The starting design was a 65-residue minibinder that laid its third strand alongside a strand of the target, a helix-turn-helix domain-containing protein from Burkholderiales, and rested its first helix on a neighbouring hydrophobic patch.

Target sequence: MFHTVDESAARLRLHPKTVLRFIREGKLRATRVGRAYRILDADLAAFAQTEPAAPVPRAVRVTSIVDIPDASQSLHQYLSRSLHAMASGRTSYVDPVRIDVTFDPGASQVKIIVAATPADTAVLMSSLEALLQQSGT

Starting binder: GSIRARRDGRHLELRIEAANGIIFRAIADYRGSDALLRDALRFFRRMAEEAAARSGIPVDYIDHN

The two are predicted to dock like this:
Amino acid sequence: MFHTVDESAARLRLHPKTVLRFIREGKLRATRVGRAYRILDADLAAFAQTEPAAPVPRAVRVTSIVDIPDASQSLHQYLSRSLHAMASGRTSYVDPVRIDVTFDPGASQVKIIVAATPADTAVLMSSLEALLQQSGT
Amino acid sequence: GSIRARRDGRHLELRIEAANGIIFRAIADYRGSDALLRDALRFFRRMAEEAAARSGIPVDYIDHN
């Protein structure tokens, strides 16, 4: 029946630092347990009803498209599993990571489409480069 | 290979073609504040310059303001 700062931020569609600011300002009730804050579900719900979400300054969003020629179905499966796992670990309500990995067998082409912040895009593209080097492509 | 960074007003593109035929394109078309546009330009320039440093291929900057 309680949430962490990160969970509360995700639910409110706010950056964790914004949630911490609200806790420091007394606008969101939280109990400190050890090094972490615990926010009761009832207190989080009450806050969401009485305070409009403060806008988090947004980073620009980028759409990236990667076309990989001479690709196989096995390369597609490898890249899809690896990239979706990485995206799942980075995505948030505030800064979502959207990724689509498709294979066109007629063209022997993998197409990767990413919609994310610049920082998340840079990480995913570096990871893609590493994955391709490991596959020998 | 080639590295091409294109701007047409608020439309930004970066295209990188590697020697192995892999093509990367990044696209942004911003209808917002000038601050967001400047952030996008900074990101695209940074990506282009990092790719040039890794490959030794110069960036072809195209600006159609």

Binder Ile23, Arg25 and Ile27 formed backbone hydrogen bonds with target Asp67, Ile65 and Thr63, respectively. Binder Ile22 and Phe24 added side-chain packing along the strand, as did Tyr30 from a loop and Ala40, Phe43 and Phe44 from the helix. Every structure and binding effect described here was computed, not measured. Each variant was made from, and compared with, the best design so far, called the reference.

N20M likely made a far poorer binder than the reference. Binder Asn20, in a loop, had only grazed target Pro69, yet with methionine the complex could not be modelled reliably. So slight a contact did not explain the loss; asparagine may have suited the loop's shape.

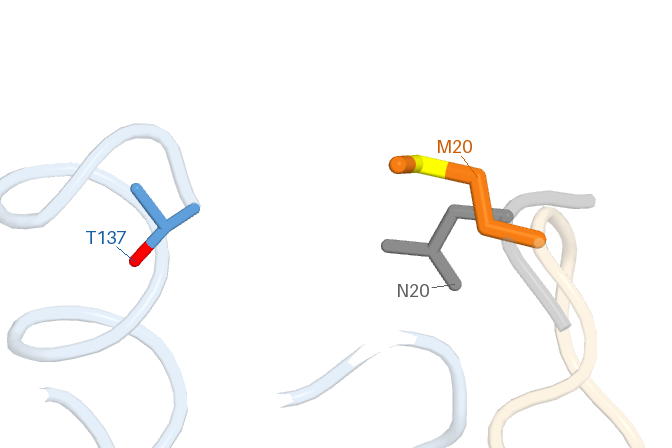
N20M near target Thr137, with the old side chain gray, the new one orange and the target residue blue. Each close-up shows one of several predicted models, with close polar atoms joined by dashes; the text goes by what most predictions agree on, which may be fewer bonds.

The G21Y variant's affinity was estimated to be far lower than the reference's. Binder Gly21, on the third strand, had brushed target Asp67 and Pro69, and the variant found no convincing placement. An aromatic ring may have been too bulky there, or the backbone may have needed glycine's flexibility.

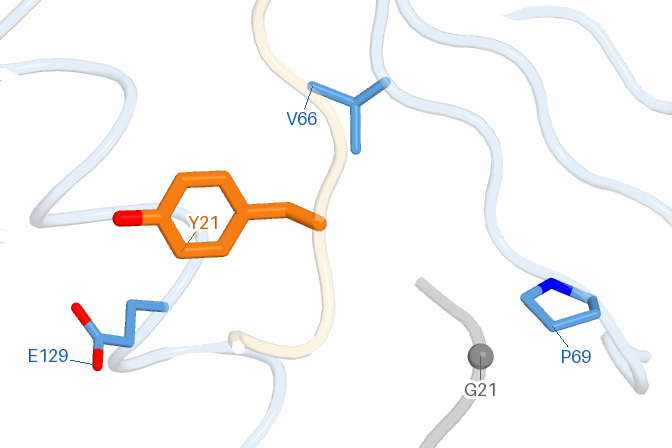
G21Y laid onto the earlier pose, with target Val66, Pro69 and Glu129.

Under F43L+F44I, predicted affinity moved sharply downward. Both helix phenylalanines had packed against target Val62, with Phe43 also reaching Pro118 and Thr121. The smaller replacements left the binding mode uncertain, perhaps because they underfilled this patch, though neither mutation could be blamed alone.

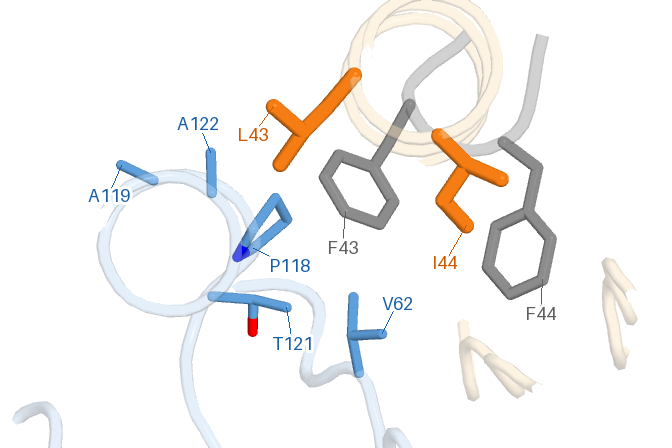
F43L+F44I with target Val62, Pro118, Ala119, Thr121 and Ala122.

For I27V, the computed strength of binding held about steady. Valine kept the backbone hydrogen bond to target Thr63. Both residues are beta-branched and comfortable in strands, so isoleucine's extra carbon apparently mattered little. The reference retained Ile27.

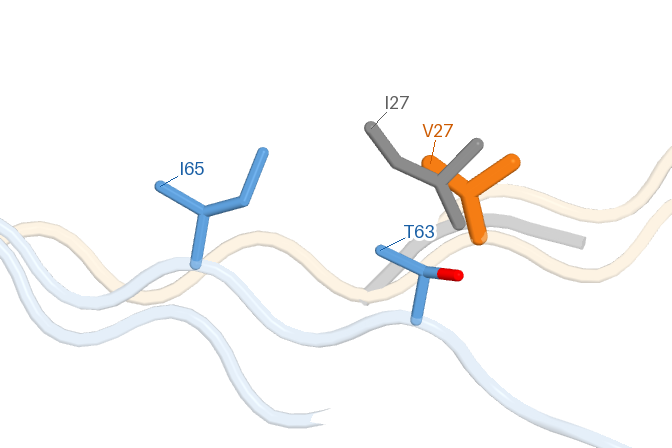
I27V beside target Thr63 and Ile65.

In models of the complex, R25K bound far less favorably than the reference. Binder Arg25 had paired with target Ile65 through the backbone, and the lysine variant could not be placed with confidence. Lysine preserves both backbone and charge, suggesting that arginine's longer reach or broad guanidinium group mattered.

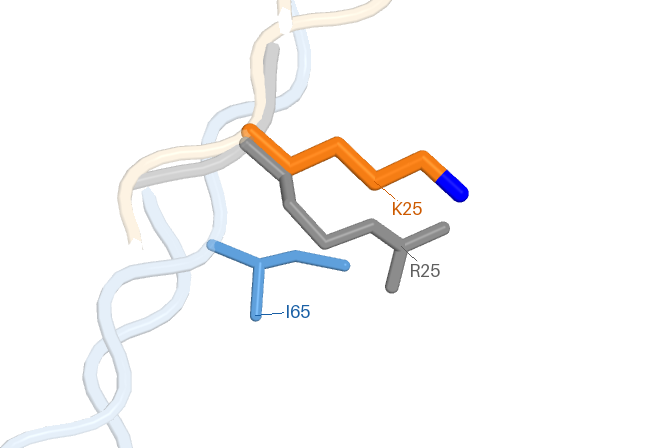
R25K beside target Ile65.

Variant D39A+A40V had much lower predicted affinity. In the binder's helix, position 39 made no lasting target contact before or after, while position 40 still leaned on target Val60. The contacts therefore offered no explanation, although valine is generally less at home in a helix than alanine.

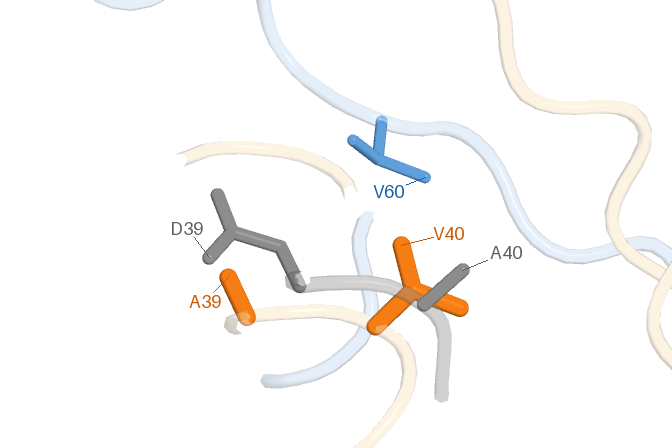
D39A+A40V with target Val60.

F24P likely gave a much weaker binder. Binder Phe24 had lain against target Ser64, Val66 and Met125, but with proline no dependable complex emerged. Proline restricts the backbone and lacks an amide hydrogen, so it probably distorted the pairing strand.

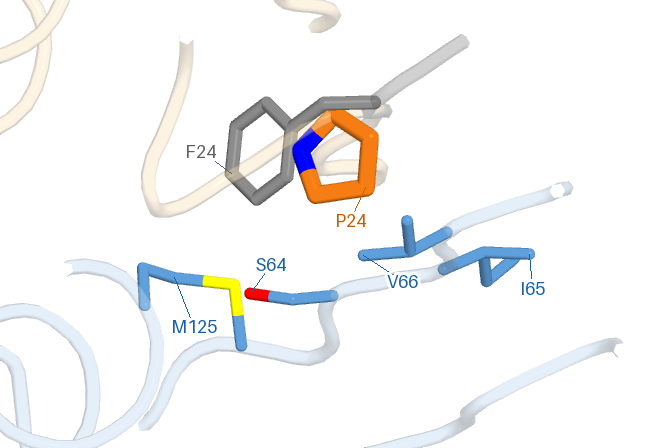
F24P laid onto the earlier pose, with target Ser64, Ile65, Val66 and Met125.

The affinity of F43Y was estimated to fall far below the reference's. Tyrosine kept the helix in contact with target Val62 and Pro118 but lost Thr121. Its added hydroxyl plausibly fitted badly in a snug, largely nonpolar site.

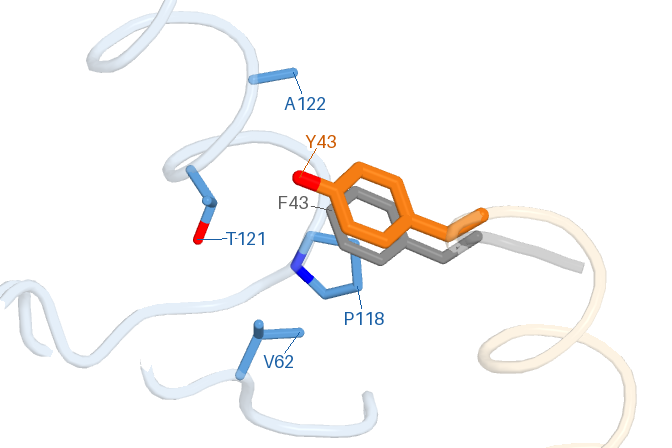
F43Y with target Val62, Pro118, Thr121 and Ala122.

Under A18R+R54K, modelled affinity moved upward, and this variant became the reference. On the binder's second strand, Ala18 had made no steady contact, whereas Arg18 formed a salt bridge with target Glu129. In the helix, Lys54 gave up Arg54's faint contact with that glutamate. The new charge pair was a plausible cause, but the mutations came together.

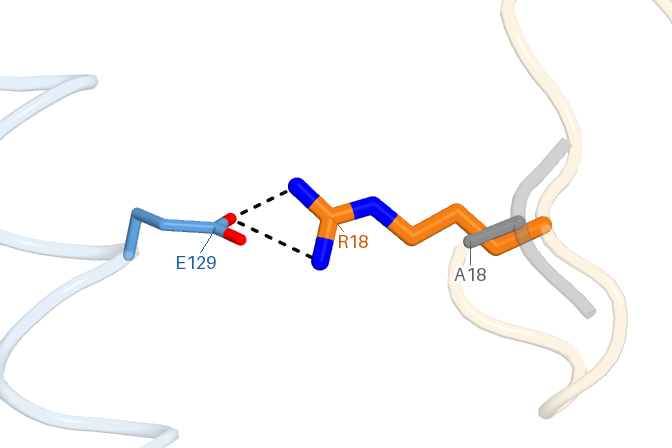
A18R beside target Glu129.

For F24V, predicted binding strength stayed about the same. Valine still packed against target Val66, though no longer against Ser64 or Met125. This suggested that proline's earlier penalty came from the backbone more than from losing the ring. The reference kept Phe24.

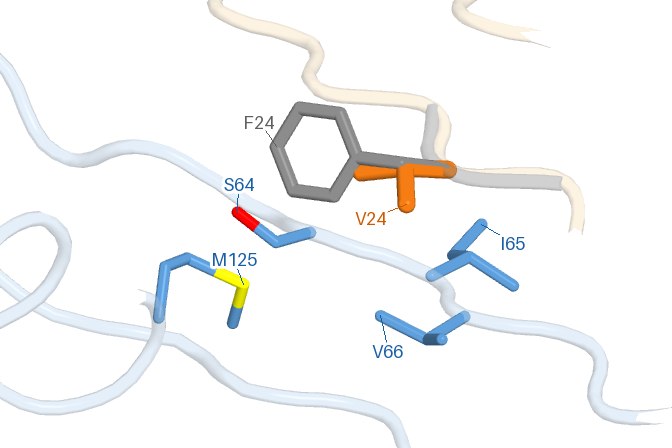
F24V with target Ser64, Ile65, Val66 and Met125.

In the calculations, N20D+I23P bound far less favorably than the reference. Binder Asn20 had lightly touched target Pro69 and Thr137, and binder Ile23 had hydrogen-bonded to the backbone of target Asp67. The variant had no well-defined position on the target. Either the new loop charge or the strand proline could have been responsible.

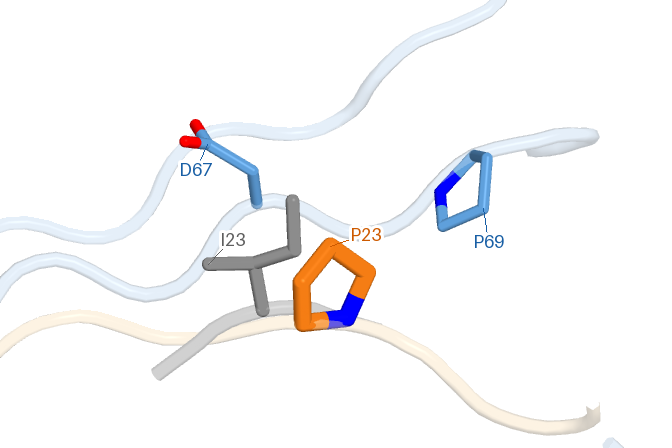
I23P from the double variant, laid onto the earlier pose, with target Asp67 and Pro69.

Variant I22N came out far below the reference in predicted affinity. On the third strand, binder Ile22 had nestled against target Ile68, and with asparagine the docking became uncertain. Putting a polar amide against a hydrophobic partner may have cost more than this version of the interface could absorb.

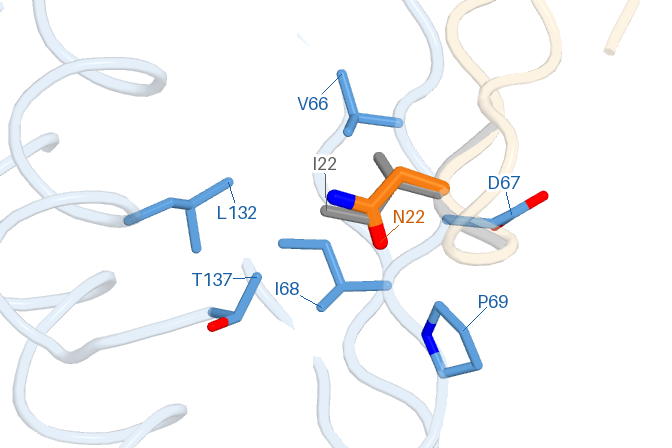
I22N with target Val66, Asp67, Ile68, Pro69, Leu132 and Thr137.

I23P alone was likely a far poorer binder than the reference. Where isoleucine had paired with target Asp67, proline could donate no backbone hydrogen bond, and no trustworthy arrangement appeared. This mutation could thus account for the earlier double variant's loss, leaving the effect of N20D unknown.

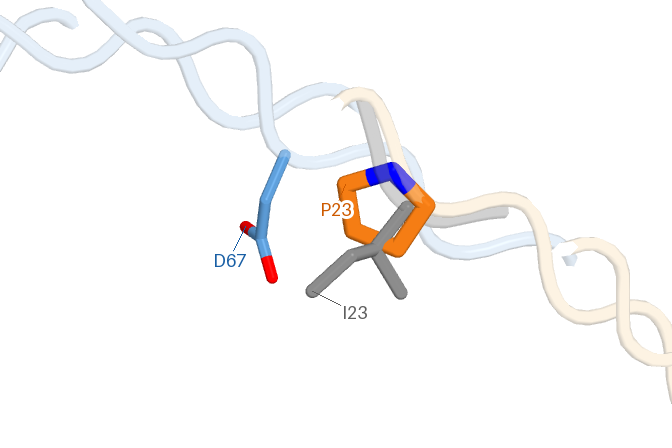
I23P beside target Asp67.

The A26L variant's affinity was estimated to be higher, and it became the reference. Binder Ala26, on the pairing strand, had scarcely reached target Val62, Thr63 and Ser64. Leucine packed against Val62 and Ser64, while binder Phe24 lost its contact with the latter. The larger hydrophobic side chain probably filled space that alanine had left empty.

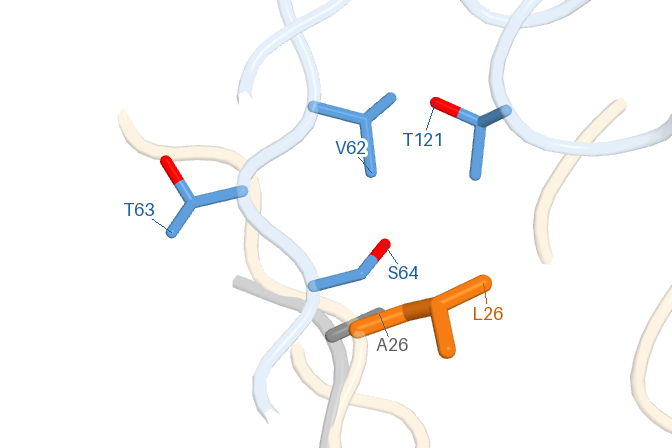
A26L with target Val62, Thr63, Ser64 and Thr121.

Under R18N+I22N, predicted affinity hardly moved, and neither mutation was kept. The salt bridge to target Glu129 disappeared, but binder Asn22 stayed against target Ile68. Binder Phe24 and Leu26 gained packing with target Leu128 and Thr121, respectively. Those contacts, or simply having Leu26, may have cushioned the previously costly I22N, although a contribution from R18N could not be excluded.

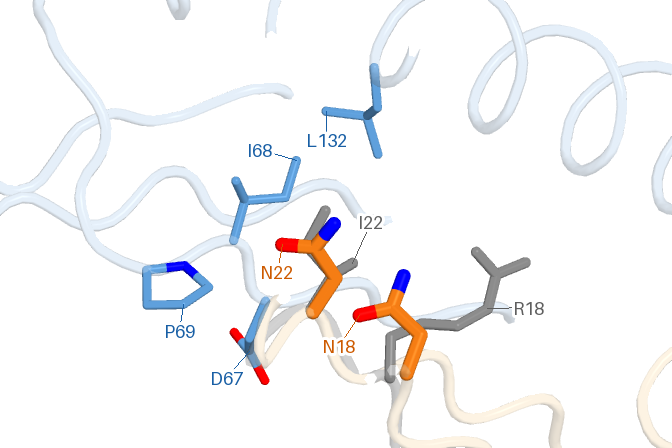
R18N+I22N, the old binder laid onto the new pose, with target Asp67, Ile68, Pro69 and Leu132.

For Y30V, the computed strength of binding grew, making it the new reference. In the starting design, this loop tyrosine had met target Val60 and the backbone of Arg61, but by this stage it had no persistent target contact, and neither did valine. The contacts left the gain unexplained.

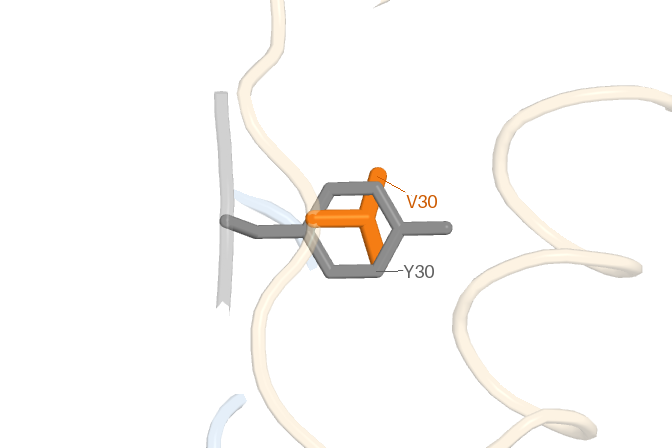
Y30V, with no target residue close enough to be drawn.

In the modelled complex, M47E bound about as favorably as the reference. Both side chains only skimmed target Ala122 from the helix, and binder Phe24 lost a contact with target Glu129. Position 47 seemed peripheral enough to tolerate a charge. The reference kept methionine.

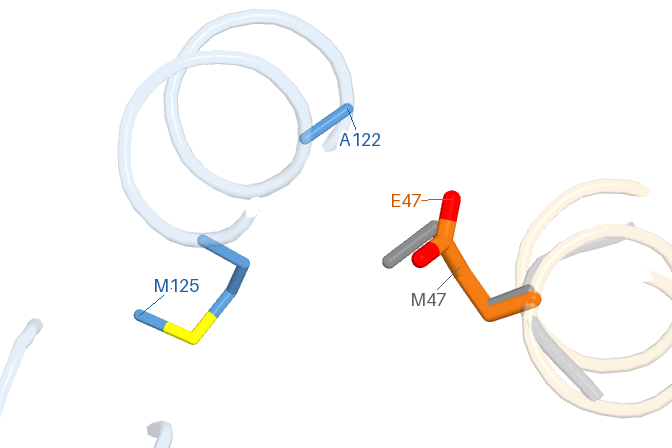
M47E with target Ala122 and Met125.

Variant F24V, now alongside Leu26 and Val30, was similar to the reference in predicted affinity and was not carried forward. Valine held on to target Val66 but gave up Met125 and Glu129. Elsewhere, binder Met47 settled against target Ala122, and binder Arg31 packed against target Arg29, bringing like charges together. The ring again appeared dispensable.

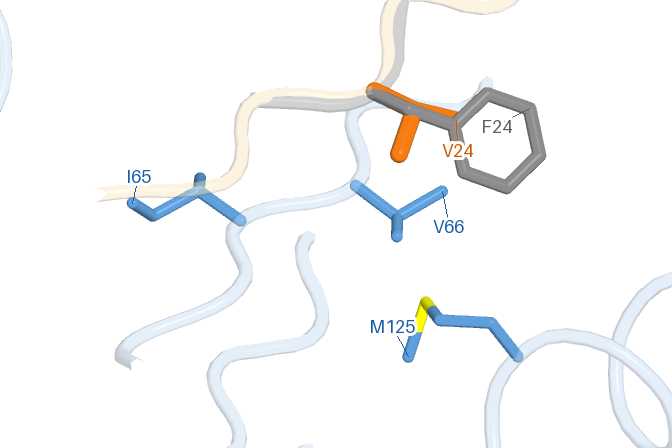
F24V, the old binder laid onto the new pose, with target Ile65, Val66 and Met125.

The best design overall carried A18R+A26L+Y30V+R54K. It was predicted to bind far better than the start, with a confidently modelled interface.

Final binder: GSIRARRDGRHLELRIERANGIIFRLIADVRGSDALLRDALRFFRRMAEEAAAKSGIPVDYIDHN

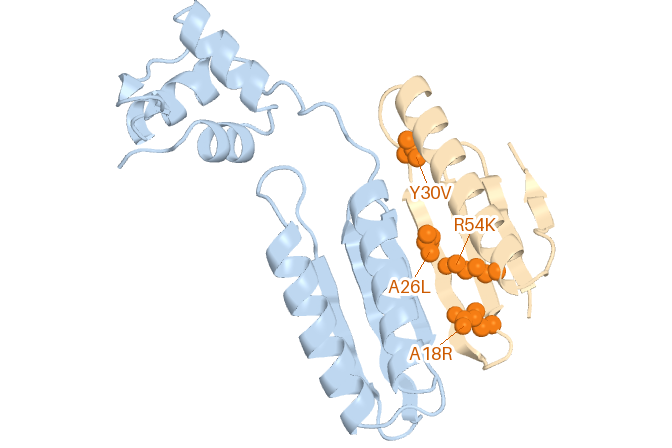
The whole final complex, with the target pale blue, the binder pale orange and side chains that differ from the start as orange spheres.

Taken together, the predictions favored a binder whose positions 23, 25 and 27 paired through the backbone with target Asp67, Ile65 and Thr63. Arginine was preferred to lysine at 25, where in the final model it lay on target Ile65 and formed a salt bridge with Asp67, despite nearby Lys111. Hydrophobic side chains suited the rest of that strand: leucine at 26, phenylalanine or valine at 24, isoleucine or valine at 27, and isoleucine as the safer choice at 22. In the helix, the models favored keeping Phe43 and Phe44 over target Val62, while binder Leu36 and Ala40 covered target Val60.

Binder Arg18 opposite target Glu129 belonged to a favorable pair of mutations without proving essential, and Val30 helped for no visible reason. The predictions argued against proline in the pairing strand, methionine at 20, tyrosine at 21 or 43, shrinking both helix phenylalanines, and combining D39A with A40V.